Shaping a nanobody against a DUF3024 protein

The starting design is a nanobody that lays its CDR3 loop along a strand of its target, a DUF3024 domain-containing protein from Intrasporangiaceae, while its CDR2 faces a helix. Nothing here is measured in a lab: all structures and outcomes are computed predictions.

Target: MGGRSVTVCETRAPWNGEGSWTHQPIAQLRYQPDEGRWTLHWADRNSRWHEYHEGGIFTGSAAELLAELEEDPTSIFWG

Starting design: QVQLQESGGGLVQAGGSLRLSCAASGSTDHIIGMGWYRQAPGKLRELVAAIYSYGRIRYADSVKGRFTISRDNAKNTVYLQMNSLKAEDTAVYYCNARDFEDNTLYIYWGQGTQVTVSS

This is the structural model for those sequences.
């Protein structure tokens, strides 16, 4: 088990009647030790991870991938 | 848990200015960044500006030179000074906060504040 990861969760306050905060995983950065770079992943509606290839920046440093997540040029993360 | 409250939105004429504020409350010790996004009707949500605890600041190309983000660390409050406003700046502006704990980046959103720029 060689990789490090950072999970990004969108957090929402309780909506009418629930009473609990929700933490929805939306993205994950995974370090690839063989390549010395990070990859970015998105979560589908069934909480399954898929590698992000759709934007111009899809592998690199953690900072580069966080910037890609922030910009969200394909709208896959923030909609 | 982090709660975000935006304020400062409203109606302004083109060429005018507004200053948005976003105050974070709750468990704020691990916030590593705050920022502003905006979304106009029929458009995608887009990053406007972000400021990080390590000092880095980012702006969307469309607002560079007109908008300035700043932070009051003692108050856990971020500000967006919006000058030379254009009709294209009309949107709901959302504050967000990036809270990093235990290899997880938690993203919190405010409810949004409406900015309307009239011609």
């Amino acid at each position: 088990m060689g990789g490090r990861s950072v999970t990004v969760c969108e957090t929402r306050a309780p909506w009418n009647g629930e009473g609990s905060w929700t933490h929805q995983p939306i993205a994950q950065l995974r370090y690839q030790p063989d390549e010395g770079r990070w990859t970015l992943h998105w979560a589908d509606r069934n909480s399954r991870w898929h590698e992000y290839h759709e934007g111009g920046i899809f592998t690199g440093s953690a900072a580069e991938l966080l910037a890609e997540l922030e910009e969200d040029p394909t709208s896959i993360f923030w909609g | 848990q982090v709660q975000l409250q935006e304020s400062g939105g409203g109606l302004v004429q083109a060429g005018g200015s507004l200053r948005l504020s976003c105050a974070a409350s709750g468990s704020t010790d691990h916030i590593i960044g705050m920022g502003w996004y905006r979304q106009a009707p029929g458009k995608l949500r887009e990053l406007v500006a972000a400021i990080y605890s390590y000092g880095r600041i980012r702006y969307a190309d469309s607002v560079k030179g007109r908008f300035t983000i700043s932070r009051d660390n003692a108050k856990n409050t971020v500000y967006l000074q919006m000058n030379s406003l254009k009709a294209e700046d009309t949107a709901v502006y959302y504050c967000n906060a990036r809270d990093f704990e235990d290899n997880t980046l938690y993203i919190y959103w405010g409810q949004g504040t409406q900015v309307t720029v009239s011609s």

Numbering is sequential along each chain, without an antibody scheme. CDR3 pairs backbones with target Thr7, Cys9 and Thr11. Binder Tyr52, Arg58 and Arg98 surround Glu70 on the target's helix, and the framework meets target Trp21 and Trp78. This design begins as the current lead, which each candidate modifies and is compared with.

Q: Binder Ile107 packs against target Val8 and Trp78. Is predicted binding worse or better with Ile107 to Val?

A: Neither. Valine loses Val8 but keeps Trp78 and the backbone pairing, which apparently suffice.

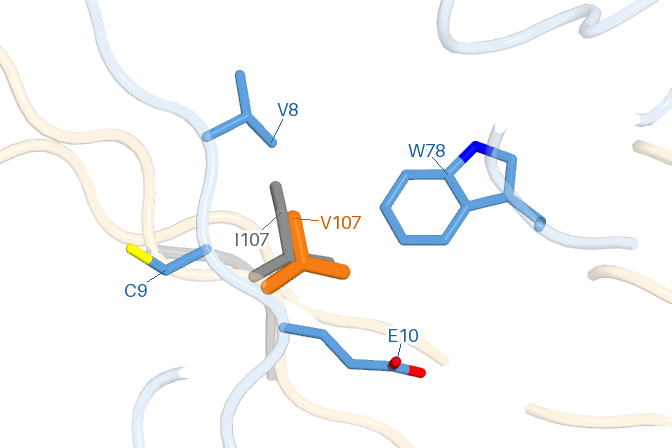
Ile107 to Val near target Val8, Cys9, Glu10 and Trp78, with old side chain gray, new orange and target blue. Here and below, any dashes link polar atoms that lie close in one sampled model; the discussion ignores those that don't recur across predictions.

Q: Binder Tyr52 hydrogen-bonds to target Glu70, Tyr106 touches Cys9 and His23, and Tyr108 touches Thr11 and Trp21. Do Tyr52 to Phe, Tyr106 to Lys and Tyr108 to Trp improve predicted affinity?

A: No, it is far poorer. No reliable binding arrangement emerges, and no single mutation can be blamed.

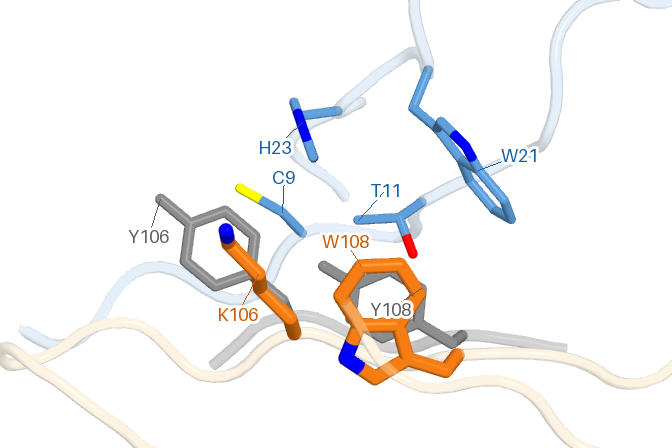
Tyr108 to Trp and Tyr106 to Lys near target Cys9, Thr11, Trp21 and His23.

Q: Binder Leu105 rests on target Val8. True or false: the Leu105 to Ile candidate and the current lead should bind about equally?

A: True. Isoleucine adds target Val6 and Leu66, without evident benefit.

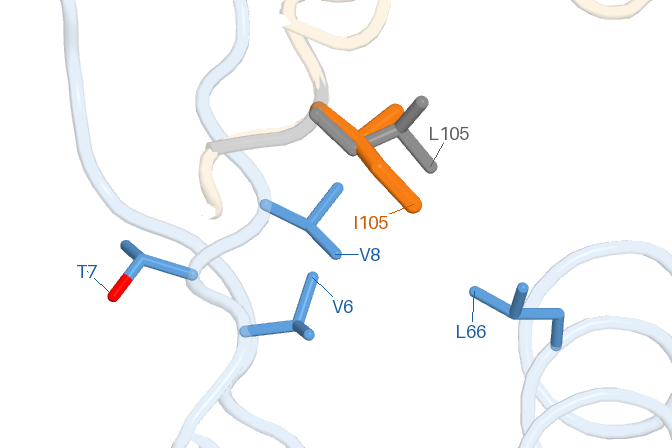
Leu105 to Ile near target Val6, Thr7, Val8 and Leu66.

Q: Binder Ala50 has no steady contact, Arg98 salt-bridges to target Glu70, and Ile107 touches Val8 and Trp78. Would Ala50 to Ser, Arg98 to Tyr and Ile107 to Val hurt binding?

A: No, they should help, and this becomes the current lead. Ser50 hydrogen-bonds to Glu70 and Tyr98 packs against it, perhaps outweighing the lost salt bridge. Val107 keeps Trp78. Individual credit is uncertain.

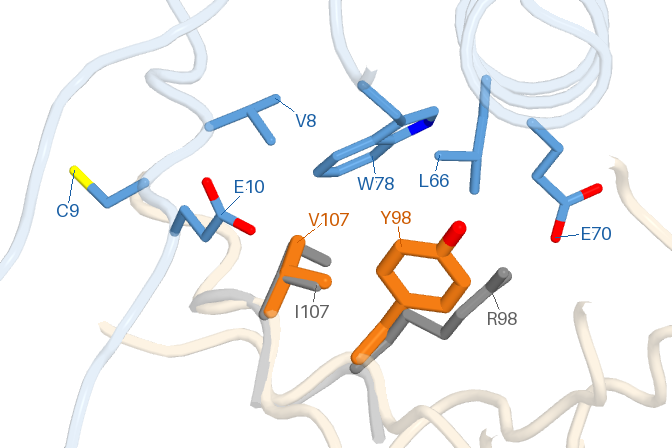
Ile107 to Val and Arg98 to Tyr near target Val8, Leu66, Glu70 and Trp78.

Q: Binder Asn103 pairs backbones with target Thr7. Is modelled binding worse or better with Asn103 to Asp?

A: Unchanged. The pairing persists, and a new salt bridge to target Arg4 seems to add little.

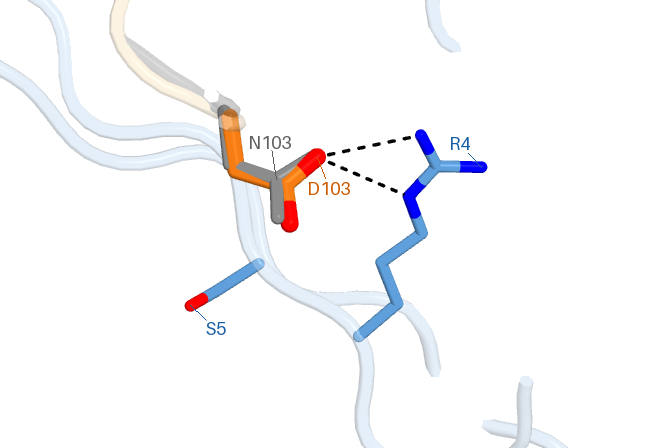
Asn103 to Asp near target Arg4 and Ser5.

Q: Binder Tyr106 leans on target His23. Does Tyr106 to Ile raise expected affinity?

A: No, it lowers it. Isoleucine still reaches His23, while binder Thr104 loses target Cys9. Branching next to the backbone may fit poorly here.

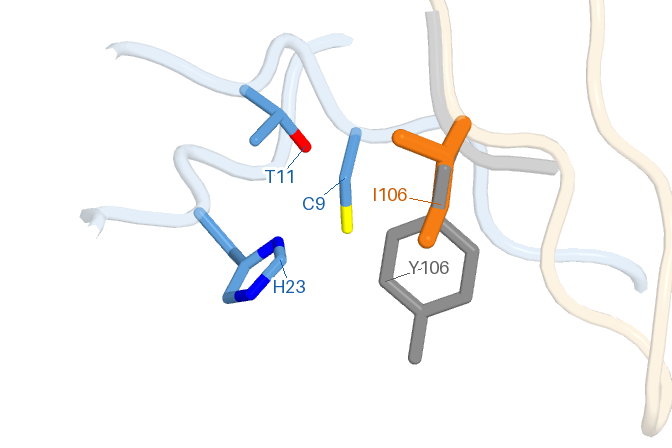
Tyr106 to Ile near target Cys9, Thr11 and His23.

Q: At that same His23 contact, the Tyr106 to Leu candidate should match the current lead. True or false?

A: True, predicted binding is about equal. Leucine, which branches farther out, covers target Cys9, Thr11 and His23. Binder Thr104 again loses Cys9, so that loss alone cannot explain isoleucine's result.

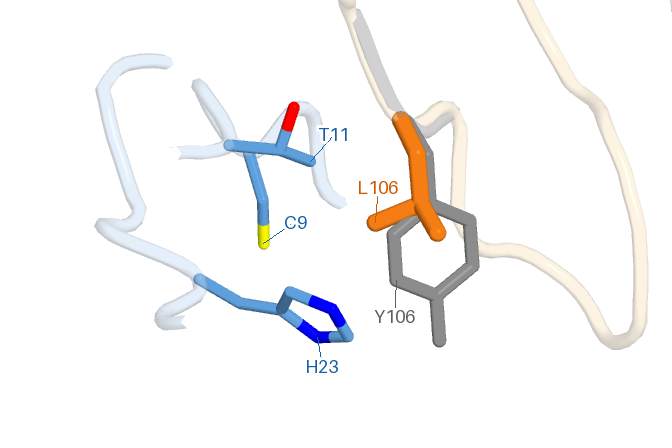
Tyr106 to Leu near target Cys9, Thr11 and His23.

Q: Binder Tyr52 packs on target Leu66 and Glu70, hydrogen-bonding to the latter. Would Tyr52 to Glu weaken binding?

A: No, it is predicted to help, and it joins the current lead. Glu52 makes no steady contact, while binder Tyr37 gains target Trp78. Removing the ring may let the binder settle differently.

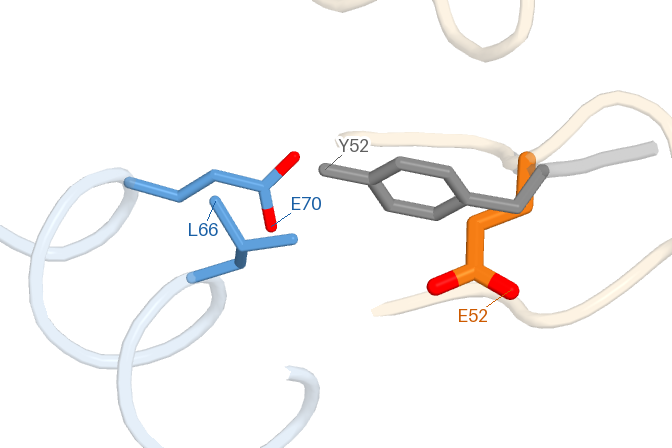
Tyr52 to Glu near target Leu66 and Glu70.

Q: Binder Asn103 holds target Thr7 through its backbone. Is computed binding worse or better with Asn103 to Phe?

A: Neither. The same bond remains, suggesting the side chain matters little.

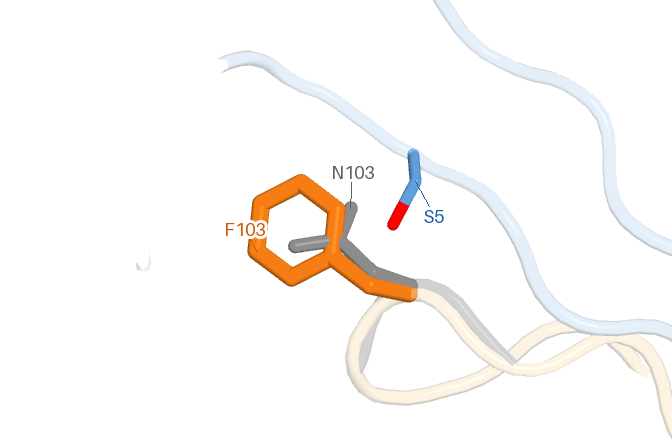
Asn103 to Phe near target Ser5.

Q: Binder Ser50 hydrogen-bonds to target Glu70, Arg56 grazes Ala63, and Leu105 packs on Val8. Do Ser50 to Lys, Arg56 to Tyr and Leu105 to Trp improve predicted affinity?

A: No, it falls sharply, and the binder cannot be placed with confidence. Crowding at 50 or 105 is plausible but unproven.

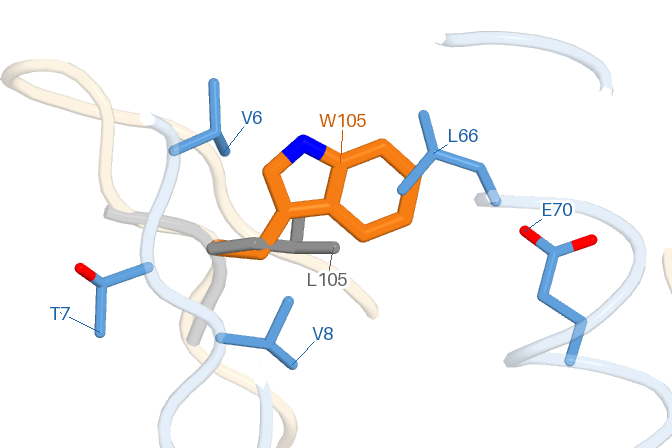
Leu105 to Trp near target Val6, Thr7, Val8, Leu66 and Glu70.

Q: Binder Ser50 offers its hydroxyl to target Glu70. True or false: Ser50 to Thr should leave binding about the same?

A: True. Threonine only brushes Glu70, so that hydrogen bond seems dispensable here.

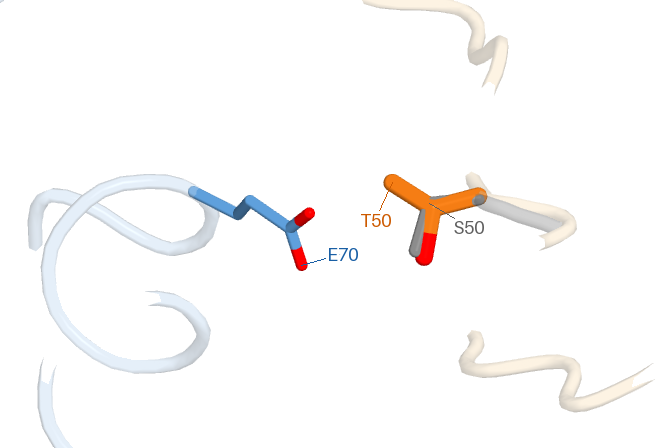
Ser50 to Thr near target Glu70.

Q: Binder Phe100 touches target Val6, Asn103 pairs with Thr7, and Tyr106 meets His23. Would Phe100 to Val, Asn103 to Tyr and Tyr106 to Thr hurt binding?

A: Yes, the predicted damage is large, with no dependable complex. Since 103 tolerates a ring, the two lost aromatics are likelier causes.

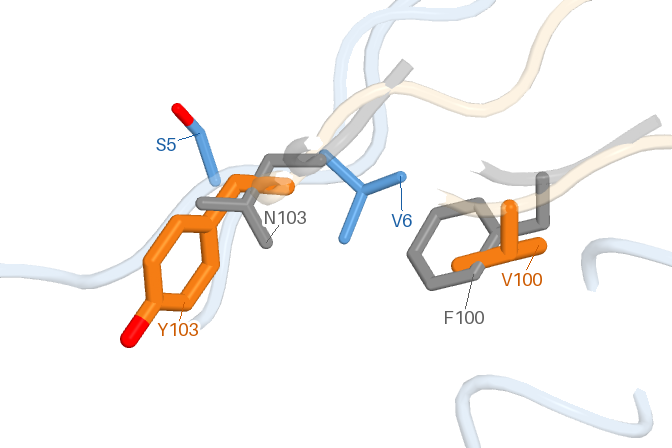
Asn103 to Tyr and Phe100 to Val near target Ser5 and Val6.

Q: Binder Gly33, in CDR1, lacks steady contacts, and Leu105 sits on target Val8. Is predicted binding worse or better with Gly33 to Ala and Leu105 to Ile?

A: Better, and both enter the current lead. Ala33 skims target Glu70, Ile105 adds Val6, and binder Tyr98 gains Trp78, although binder Glu52 now lies near the like-charged Glu70. Isoleucine alone was neutral earlier, so alanine or the combination may be responsible.

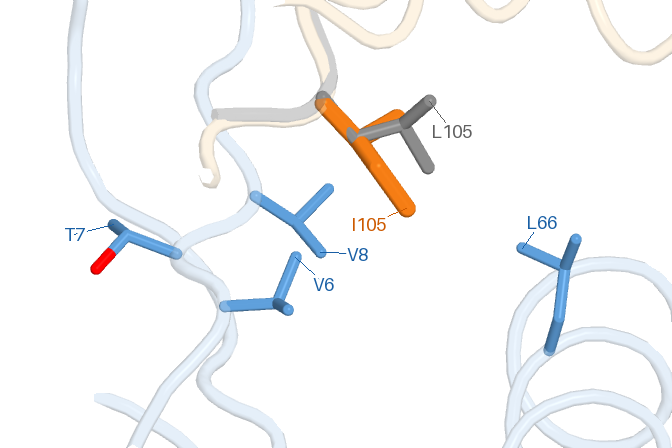
Leu105 to Ile near target Val6, Thr7, Val8 and Leu66.

Q: Binder Tyr54, in CDR2, has no steady target contact. Does Tyr54 to Asp improve expected affinity?

A: Yes, and it is carried forward. Asp54 makes no steady contact either, but binder Ser50 regains its hydrogen bond to target Glu70. Any effect is probably indirect.

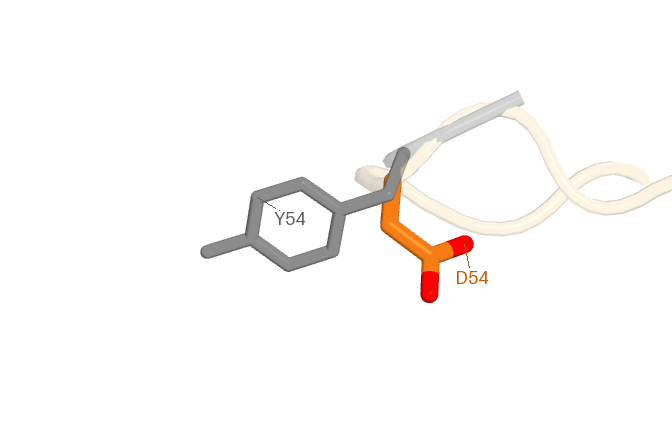
Tyr54 to Asp, with no target residue close enough to draw.

Q: Binder Thr104 grazes target Val6, Thr7 and Cys9, and Val107 packs on Trp78. True or false: Thr104 to Ser with Val107 to Gly should bind like the current lead?

A: False, predicted binding is far worse. Ser104 only skims Val6 and Thr7. Gly107 keeps the backbone pairing but loses Trp78, as do binder Tyr37 and Arg45. Glycine probably leaves a cavity and loosens the strand, though serine may contribute.

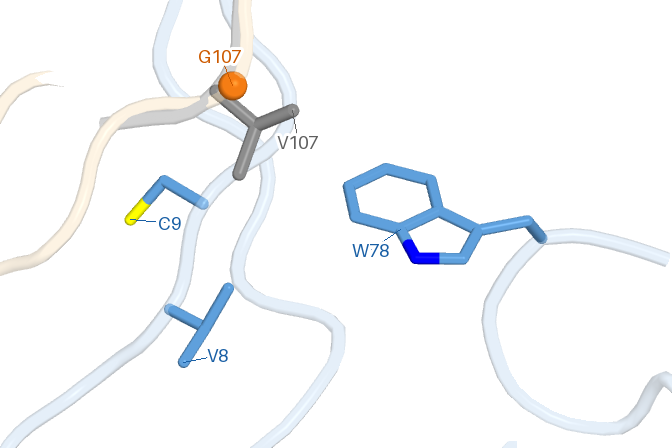
Val107 to Gly near target Val8, Cys9 and Trp78.

Q: Binder Tyr98 now contacts target Leu66, Leu69, Glu70 and Trp78, Thr104 skims the strand, and Ile105 covers Val6 and Val8. Would Tyr98 to His, Thr104 to Ser and Ile105 to Leu hurt binding?

A: Yes, severely, by prediction. His98 keeps only Glu70, Ser104 just grazes Thr7, and Leu105 loses Val6. Reduced hydrophobic packing is a likely cause, but no mutation is isolated.

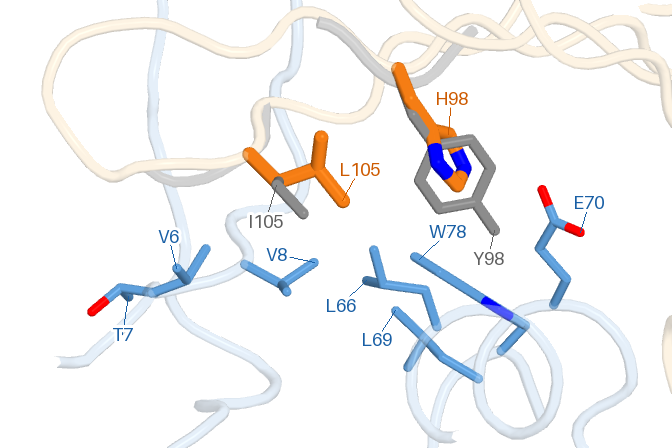
Ile105 to Leu and Tyr98 to His near target Val6, Val8, Leu66, Leu69, Glu70 and Trp78.

Q: Binder Phe100 lies against target Val6. Is modelled binding worse or better with Phe100 to Gln?

A: Worse. Polar glutamine hardly reaches Val6, which probably prefers a broad hydrophobic cover.

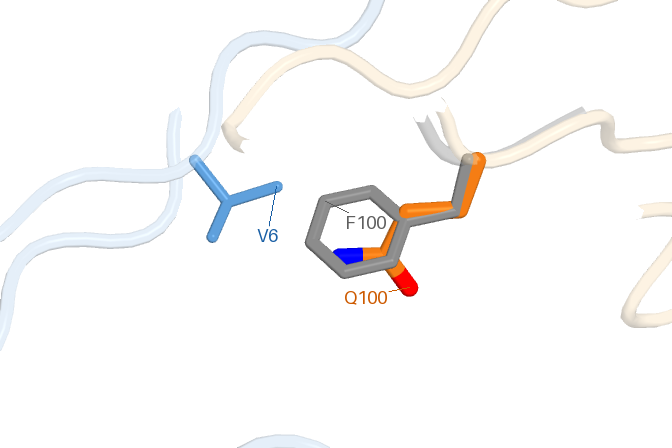
Phe100 to Gln near target Val6.

Q: Binder Tyr106 still rests on target His23. Does Tyr106 to Thr improve computed affinity?

A: No, it is poorer. Threonine trades His23 for Thr11, and binder Arg45 nears the like-charged target Arg12. Like isoleucine, threonine branches next to the backbone, which may be their shared problem.

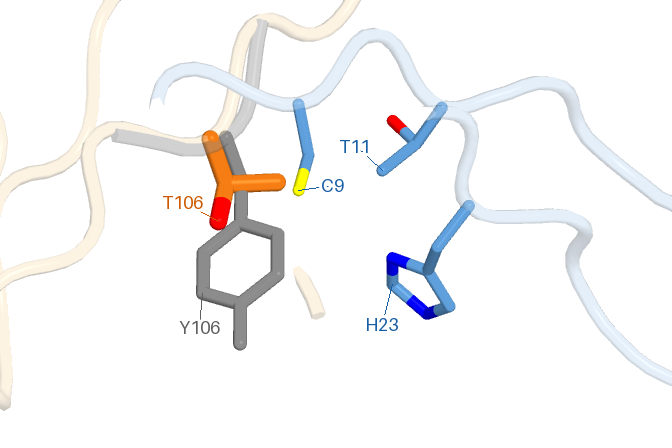
Tyr106 to Thr near target Cys9, Thr11 and His23.

Q: Binder Val107 touches target Trp78. True or false: Val107 to Ile should bind like the current lead?

A: False, it is predicted to bind worse. Isoleucine regains target Val8, but binder Tyr98 loses Trp78, and Arg45 swaps its hydrogen bond to that residue's backbone for packing. The reverse mutation was neutral initially, so Tyr98 may since have left less room.

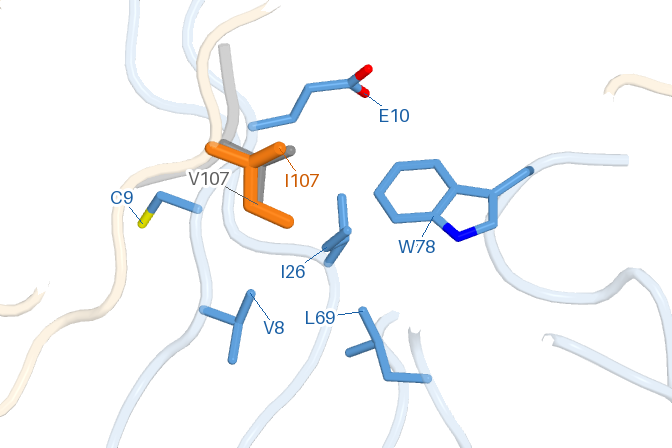
Val107 to Ile near target Val8, Cys9, Glu10, Ile26, Leu69 and Trp78.

The best design carries Gly33 to Ala, Ala50 to Ser, Tyr52 to Glu, Tyr54 to Asp, Arg98 to Tyr, Leu105 to Ile and Ile107 to Val. It is predicted to bind far better than the start, with a confidently modelled interface.

Final design: QVQLQESGGGLVQAGGSLRLSCAASGSTDHIIAMGWYRQAPGKLRELVASIESDGRIRYADSVKGRFTISRDNAKNTVYLQMNSLKAEDTAVYYCNAYDFEDNTIYVYWGQGTQVTVSS

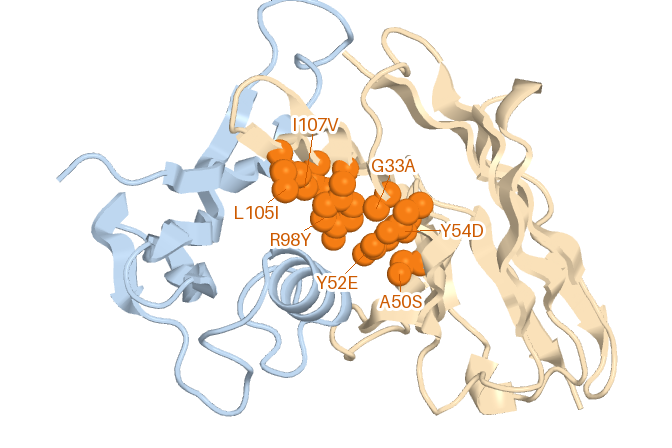
The final complex, target pale blue and binder pale orange, with changed side chains as orange spheres.

The predictions favor a CDR3 that pairs backbones with target Thr7, Cys9 and Thr11 through binder positions 103, 105 and 107, backed by hydrophobic packing. That means phenylalanine at 100 over target Val6, isoleucine or leucine at 105 on Val8, tyrosine or leucine at 106 against His23, and valine at 107 beside Trp78. Binder Tyr98 spans the target's helix and Trp78, while binder Tyr108 and Trp109 retain their contacts with Trp21 and Trp78, respectively.

Around target Glu70, the favored design has a small hydroxyl side chain at binder position 50 and a salt bridge from Arg58. Acidic residues fare better than tyrosine at 52 and 54, for reasons the contacts leave unclear, and 103 is permissive. The predictions discourage glutamine at 100, isoleucine or threonine at 106, isoleucine at 107 in the final setting, and combinations that strip packing from Trp78.